# Designing an antibody against an Erysipelotrichaceae sporulation protein

The target is a sporulation protein from Erysipelotrichaceae.

Target sequence: MLSIENNKIMMEHYTELVSVTSSFVSVRFKDYKLHVSGKDLKILALEATEIYMAGKLESIEFVYEK

Starting antibody Fv, numbered sequentially along each chain: VH: QVQLVQSGAEVKKPGSSVKVSCKASGGTFRRYIISWVRQAPGQGLEWMGWILIVFDYTNYAQKFQGRVIITADESSNTAYMELNSLKSEDTAVYYCAKILTVPSYGEGFYLHYNLDIWGQGTMVTVSS VL: DIVLTQTPLSLPVSLGDQASISCRSSQSLLYGGSSNSLHWYLQKPGQSPKLLIYKASDRFSGVPDRFSGSGSGTDFTLKISRVEAEDLGVYFCSQNDEDYKITFGAGTKLELK

Predicted structure:
């Protein structure tokens, strides 16, 4: 589950936080990775199954696993 | 059960620095946000700053900006608070506390930062 | 910085009394028109603070229902319906702002007459 509103991003049911920088966040889900690109990206909360982040979004890419 | 255990009391001279440790047990340390709060004798609580450990991201109270350094070491499950250029008014009990993040939804989400688990406190005395 | 003003600073009571503590914020804490980022802590003598109430009115786990929080925006109240001896200590309100900075009120000491 992905929710985006007012420069805030919530991701639900993630399995792994792969990488985090101020310009790029990669998150693994069951069947894909989500690549978030932007500026001033930051994680506001990291829960067991939920990620809350904010920043200036530029792109979101769904990368499906083979 | 998450627990926070702090380093022992310290006596320091004016102009020196102190570094207080806060060791976490239980849970997943890299997910934590560890906050530092102090309390001068007979006084109220004063927030100093927090660290979001996984991102190595800090937020400091304006009053302490430039004097406080908050760090964490994931390999030892330990957070640290270093306060520089100590003065007698820095005499206080220093607490670490874990933030409990509670979301609310409306136009997007809003996070509420609550301090649900506190260390036992570390007395720092600054005297000549 | 958001300033929280607690009144009274000292509240003498008898056991069994109702107690009421006020916290006023310098800015609205009602974010998104739906939730208040105002929290209450109790510090008993010689102990670390403990979370009582979050989001103005939600009781933290294990907190007795004689504690209730109310209010919205800038004005908040903590009530204790029947004060017990274990309720004595200093009550602090706290807030986080939208930049996730935290401030505390000065505290209200609940003490026996």
């Amino acid at each position: 589950m992905l929710s985006i509103e007012n420069n805030k991003i919530m991701m639900e049911h993630y399995t792994e936080l792969v990488s985090v920088t101020s310009s790029f966040v990669s998150v693994r889900f069951k069947d894909y990775k989500l690549h978030v690109s932007g500026k001033d990206l930051k994680i506001l909360a990291l829960e067991a199954t939920e990620i809350y982040m904010a920043g200036k979004l530029e792109s979101i890419e769904f990368v499906y696993e083979k | 059960q998450v627990q926070l255990v702090q380093s022992g009391a310290e006596v320091k001279k004016p102009g020196s620095s102190v570094k207080v440790s806060c060791k976490a047990s239980g849970g997943t340390f890299r997910r934590y946000i560890i906050s530092w709060v102090r309390q001068a004798p007979g006084q109220g609580l004063e927030w100093m700053g927090w660290i979001l450990i996984v991102f190595d991201y800090t937020n400091y109270a304006q009053k302490f900006q430039g004097r406080v350094i908050i760090t964490a070491d994931e390999s030892s499950n330990t957070a640290y608070m270093e306060l520089n250029s100590l003065k007698s008014e820095d005499t206080a009990v220093y607490y670490c506390a874990k933030i409990l993040t509670v979301p609310s939804y409306g136009e997007g989400f809003y996070l509420h930062y609550n301090l649900d688990i506190w260390g036992q406190g570390t007395m720092v005395t600054v005297s000549s | 910085d958001i300033v929280l003003t607690q009144t009274p600073l000292s509240l003498p009571v008898s056991l069994g009394d109702q107690a009421s503590i006020s916290c006023r914020s310098s800015q609205s804490l009602l974010y998104g028109g739906s939730s208040n980022s105002l929290h209450w802590y109790l510090q008993k003598p010689g102990q670390s603070p403990k979370l009582l109430i979050y989001k103005a009115s939600d009781r933290f786990s294990g907190v007795p229902d004689r504690f209730s929080g109310s209010g919205s925006g800038t004005d908040f109240t903590l009530k204790i319906s029947r004060v017990e001896a274990e309720d004595l200590g200093v009550y602090f309100c706290s807030q986080n702002d939208e930049d996730y900075k935290i401030t505390f009120g000065a505290g209200t000491k609940l003490e026996l007459k």

All structures here are models, and every effect on binding is a prediction drawn from them, not a measurement.

Variant 1. Heavy P103A was predicted to be damaging. In the starting design, this CDR-H3 proline rested against target Tyr52, but with alanine the antibody could not be placed reliably. Proline offers a ring to an aromatic neighbor and also restrains the backbone, so either loss may have mattered.

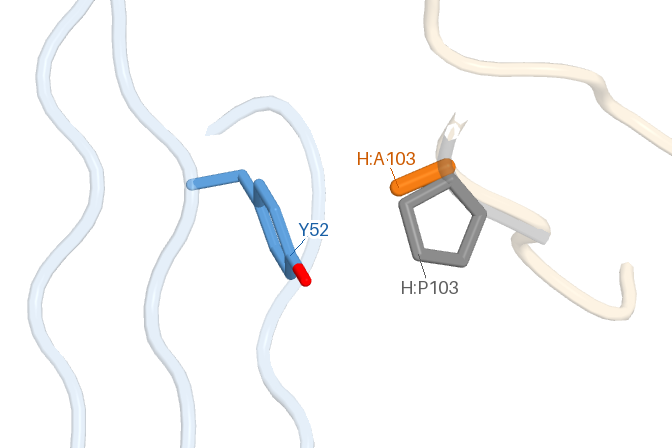
Heavy P103A near target Tyr52, overlaid on the earlier pose, with the old side chain gray, the new one orange and the target blue. In every panel, a dashed line is a polar contact in that particular model; the text follows the consensus of the predictions, so the two can differ.

Variant 2. Heavy E107D with light S34I left predicted affinity about the same. Heavy Glu107 had only grazed target Glu5 and Asn6. Aspartate made a backbone hydrogen bond with Asn6 but put its negative charge near Glu5, effects that may have offset each other. Light position 34 had no lasting contact either way. Neither mutation was kept.

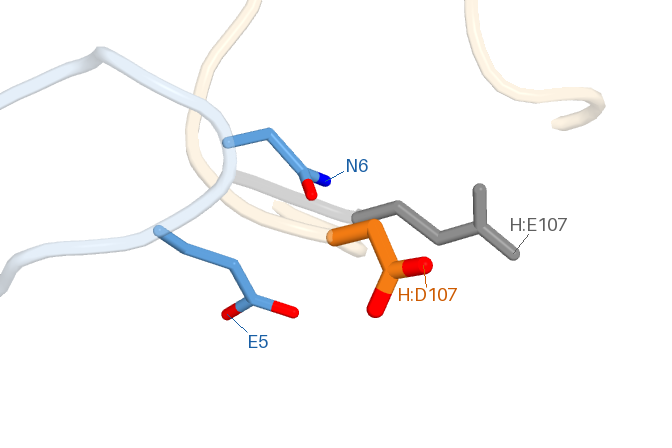
Heavy E107D beside target Glu5 and Asn6.

Variant 3. Predicted affinity decreased with heavy L52V and E107S. Heavy Leu52, in CDR-H2, had leaned on target Ile43, and the variant gave no dependable binding model. The shorter valine may have fallen short of that hydrophobic partner, though the serine could also have contributed.

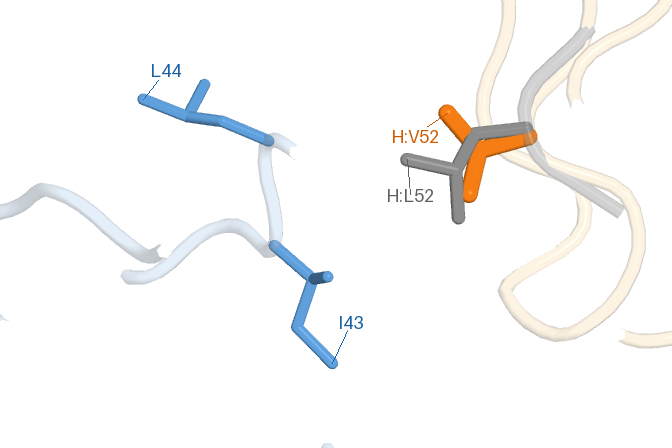
Heavy L52V overlaid on the earlier pose, with target Ile43 and Leu44.

Variant 4. Heavy L111I and H112Y together were predicted to be harmful. Heavy Leu111 had nestled against target Leu44 and Tyr52, while heavy His112 had no regular partner. The variant's placement was uncertain. Isoleucine branches closer to the backbone and may have fitted less well, but the two mutations could not be judged separately.

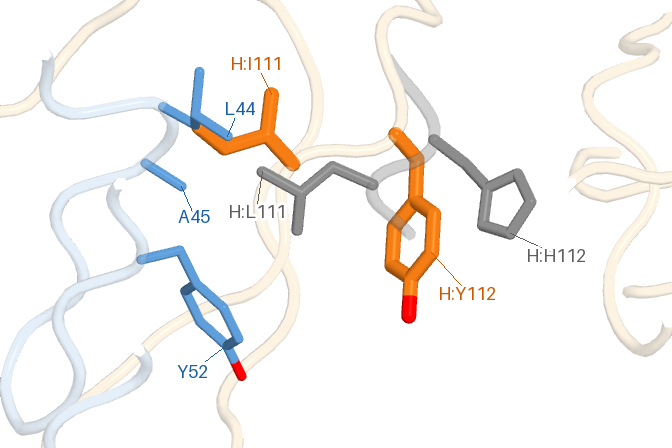
Heavy L111I and H112Y overlaid on the earlier pose, with target Leu44, Ala45 and Tyr52.

Variant 5. Combining heavy G106N and Y113F decreased predicted affinity. Heavy Tyr113 had hydrogen-bonded to the backbone of target Leu44, and phenylalanine lacks the hydroxyl for that job. Heavy Gly106 only brushed target Glu5, though its flexibility may have suited the loop. No reliable complex emerged, and either loss could have been responsible.

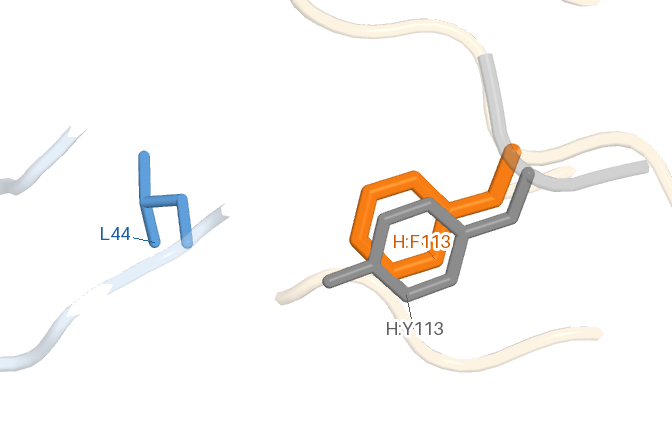
Heavy Y113F beside target Leu44.

Variant 6. On its own, heavy E107D was predicted to be harmless. A glancing contact again gave way to a backbone hydrogen bond with target Asn6 and a close approach to the like-charged Glu5. A new hydrogen bond evidently did not guarantee a net gain, and the starting sequence remained the best design so far.

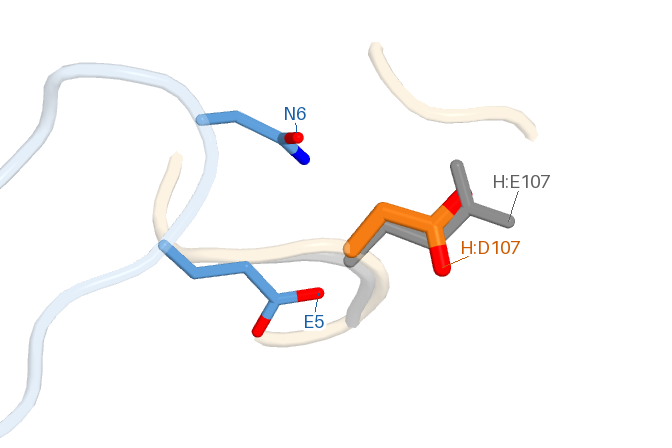
Heavy E107D with target Glu5 and Asn6.

Variant 7. Heavy L52M with F109W was predicted to be advantageous. Heavy Met52 retained leucine's contact with target Ile43 and also reached Leu46. In CDR-H3, Trp109 preserved the backbone hydrogen bond to target Lys8 and the packing against Lys8, Ile9, Leu44 and Tyr52, while exchanging Met10 for Met53. Heavy Phe55 also picked up target Leu41. A longer, flexible chain and a broader ring plausibly covered this largely hydrophobic surface better, although neither could be credited alone. Both mutations were carried forward.

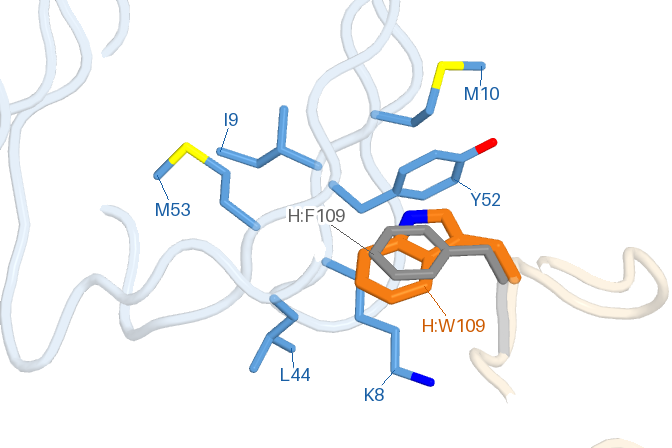
Heavy F109W among target Lys8, Ile9, Met10, Leu44, Tyr52 and Met53.

Variant 8. Heavy Y113I sharply decreased predicted affinity relative to the new best design so far. Isoleucine could not supply tyrosine's hydrogen bond to the target Leu44 backbone, and the binding arrangement became uncertain. Phenylalanine in variant 5 had also lacked the hydroxyl, which suggested a need for that group, though here the ring was lost too.

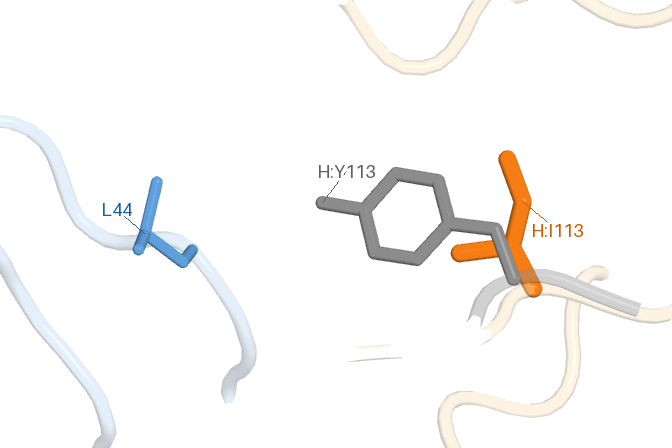
Heavy Y113I next to target Leu44.

Variant 9. Heavy L111S was predicted to be very damaging. In the best design so far, the leucine lay against target Leu44, Ala45 and Tyr52, whereas serine yielded no trustworthy model of the complex. A small, polar side chain probably left this nonpolar patch poorly filled.

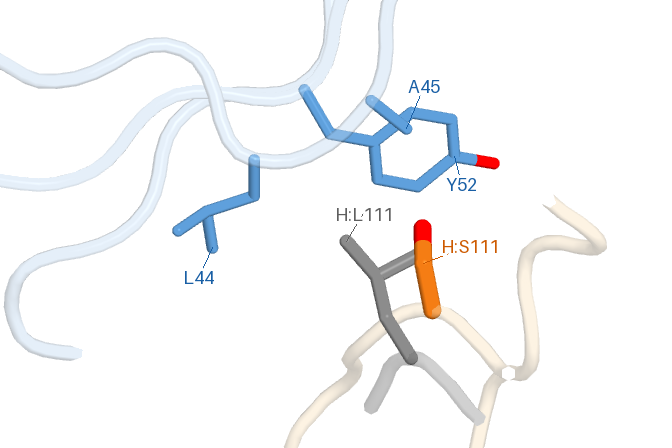
Heavy L111S with target Leu44, Ala45 and Tyr52.

Variant 10. With heavy R31E, predicted affinity decreased steeply. The CDR-H1 arginine had lain along target Leu46 and Ala48, and the glutamate version could not be positioned with confidence. Glutamate offers a shorter hydrocarbon stretch for packing, and its negative charge may have been unwelcome near target Glu47.

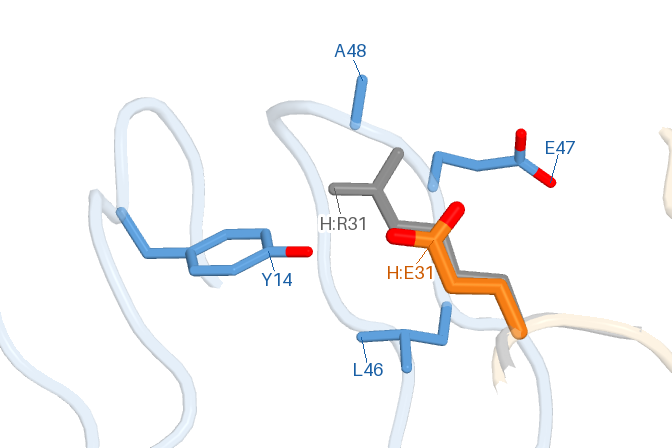
Heavy R31E overlaid on the earlier pose, with target Tyr14, Leu46, Glu47 and Ala48.

Variant 11. Heavy Y105S was predicted to be highly harmful. This CDR-H3 tyrosine had both pressed against target Tyr52 and hydrogen-bonded to it. With serine, the model found no convincing placement. Serine still has a hydroxyl, but it lacks the reach and broad face of an aromatic ring, which probably explained the loss.

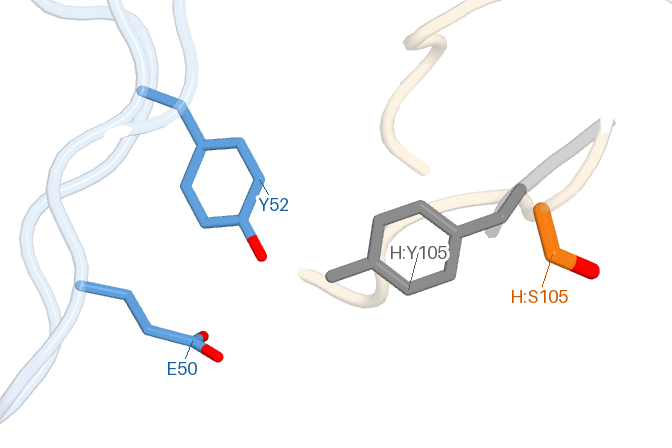
Heavy Y105S near target Glu50 and Tyr52.

Variant 12. Heavy Y105L and W109L brought a large decrease in predicted affinity. The pair removed the ring that met target Tyr52 and the one that spanned Lys8, Ile9, Leu44, Tyr52 and Met53, leaving the complex poorly defined. Leucine is hydrophobic but smaller and not flat, so shape probably mattered at one or both positions.

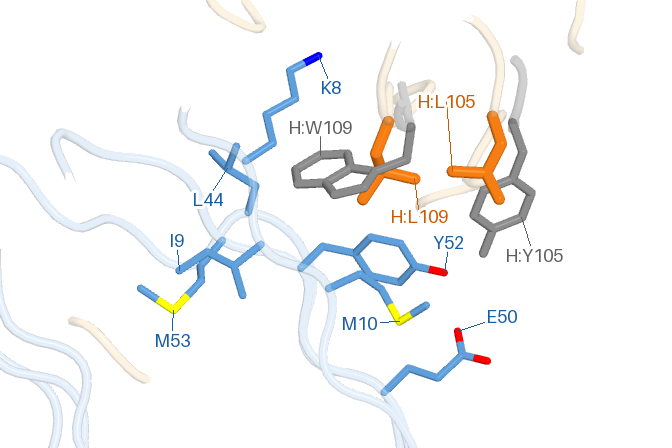
Heavy Y105L and W109L overlaid on the earlier pose, with target residues including Lys8, Ile9, Leu44, Tyr52 and Met53.

Variant 13. Heavy E107N was predicted to be tolerated, with no real change in affinity. Like glutamate, asparagine only skimmed target Glu5. Removing the negative charge brought no clear benefit, probably because this position sat at the fringe of the interface. The mutation was not kept.

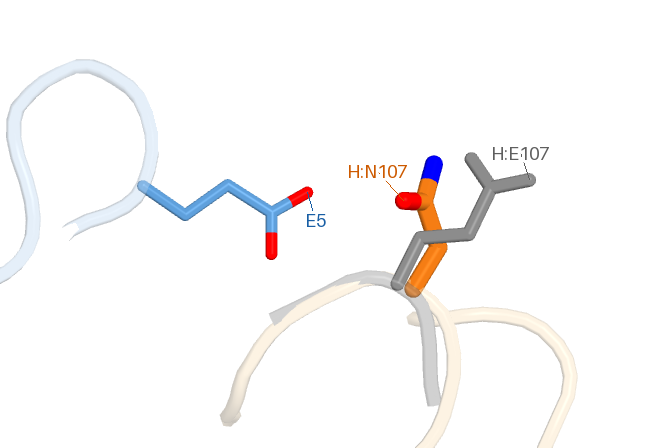
Heavy E107N beside target Glu5.

Variant 14. Heavy Y105W increased predicted affinity. Tryptophan gave up tyrosine's packing and hydrogen bond with target Tyr52 and settled against Ser3 and Met10 instead. That hydrogen bond was therefore dispensable in the model. Together with the serine result, this suggested that the position needed a large aromatic surface more than a particular partner. Trp105 joined the best design so far.

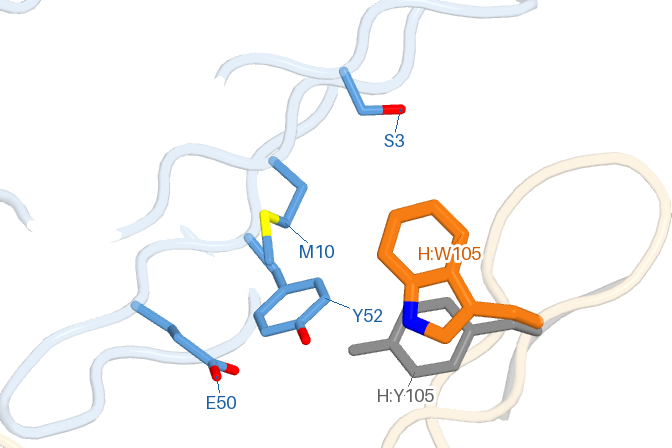
Heavy Y105W with target Ser3, Met10, Glu50 and Tyr52.

Variant 15. Heavy P103L with E107H was predicted to be severely damaging. Locally, little changed: heavy Leu103 still met target Tyr52, and heavy His107 still grazed Glu5. Farther away, heavy Phe55 left target Thr21, Ser22 and Leu41 for Leu17 and Ile43, and heavy Met52 gained Leu44. Losing proline's restraint may have shifted how the antibody sat, which would fit the alanine result, but a role for histidine could not be excluded.

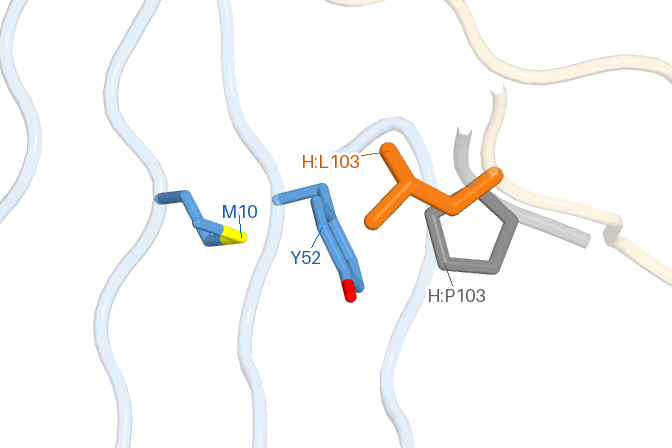
Heavy P103L near target Met10 and Tyr52.

Variant 16. Predicted affinity decreased with heavy Y32L. Neither side chain at this CDR-H1 position held a steady contact with the target, so direct interactions did not explain the result. Elsewhere, heavy Trp105 lost target Ser3 and heavy Met52 gained Leu44. The tyrosine may have supported the neighboring loops.

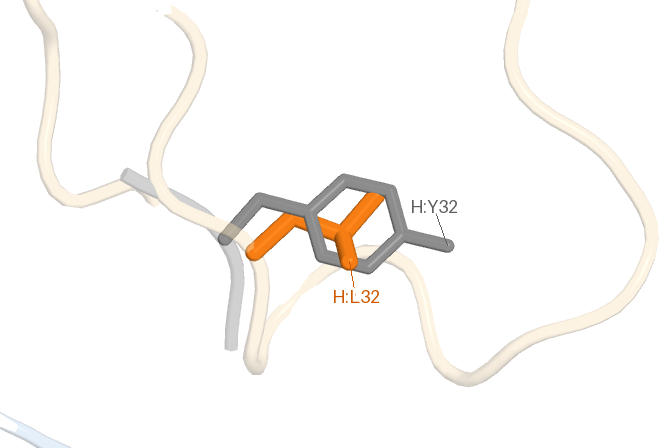
Heavy Y32L, with no target residue close enough to be drawn.

Variant 17. Heavy F55Q was predicted to be strongly advantageous. The CDR-H2 phenylalanine had spread across target Val20, Thr21, Ser22, Leu41 and Lys42. Glutamine kept only the Val20 packing but formed hydrogen bonds to the backbone of Leu41 and Ile43. Its amide can both donate and accept, which likely suited exposed backbone groups that a phenyl ring could only cover. The mutation was kept.

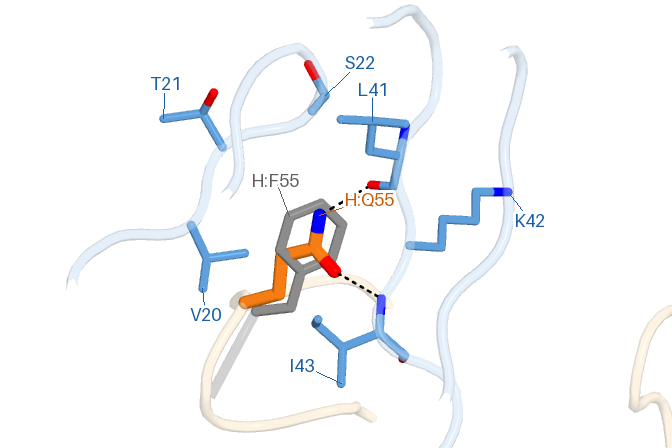
Heavy F55Q with target Val20, Thr21, Ser22, Leu41, Lys42 and Ile43.

Variant 17 was the best design overall, carrying heavy L52M, F55Q, Y105W and F109W with the light chain unchanged. Its interface was modeled with confidence, and its predicted affinity was far above that of the start.

Final sequence: VH: QVQLVQSGAEVKKPGSSVKVSCKASGGTFRRYIISWVRQAPGQGLEWMGWIMIVQDYTNYAQKFQGRVIITADESSNTAYMELNSLKSEDTAVYYCAKILTVPSWGEGWYLHYNLDIWGQGTMVTVSS VL: DIVLTQTPLSLPVSLGDQASISCRSSQSLLYGGSSNSLHWYLQKPGQSPKLLIYKASDRFSGVPDRFSGSGSGTDFTLKISRVEAEDLGVYFCSQNDEDYKITFGAGTKLELK

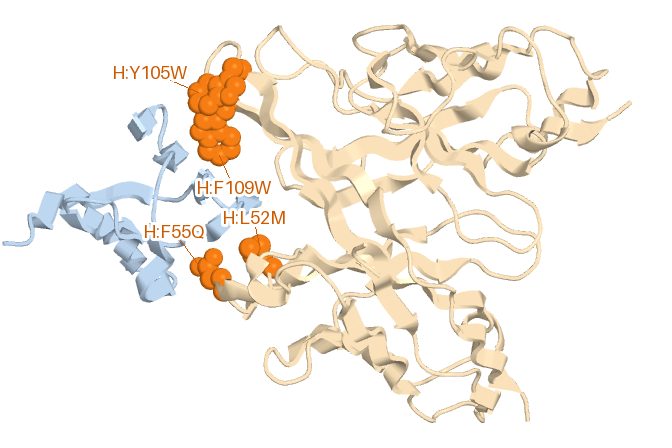
The final complex, with the target pale blue, the antibody pale orange and the side chains that differ from the start as orange spheres.

For this target, the predictions favor a binder that follows the stretch from Leu41 to Ala48, covering its nonpolar side chains and hydrogen-bonding to its backbone. Heavy Gln55 and Tyr113 supplied those bonds. Heavy Met52, Val54 and Leu111 provided hydrophobic packing, and heavy Arg31 lay along target Leu46 to Ala48. Heavy Thr101 hydrogen-bonded to target Glu47, while heavy Tyr57 and light Tyr100 met target Lys42 and Leu44, respectively.

Around target Tyr52 and Met10, the predictions favor large aromatics at heavy 105 and 109, with proline retained at heavy 103. They argue against shrinking those rings, removing the hydroxyl at heavy 113, placing a small polar residue at heavy 111 or putting an acid at heavy 31. Heavy Tyr32 appears worth keeping despite its lack of direct contact, whereas heavy 107 accepted aspartate or asparagine without predicted gain.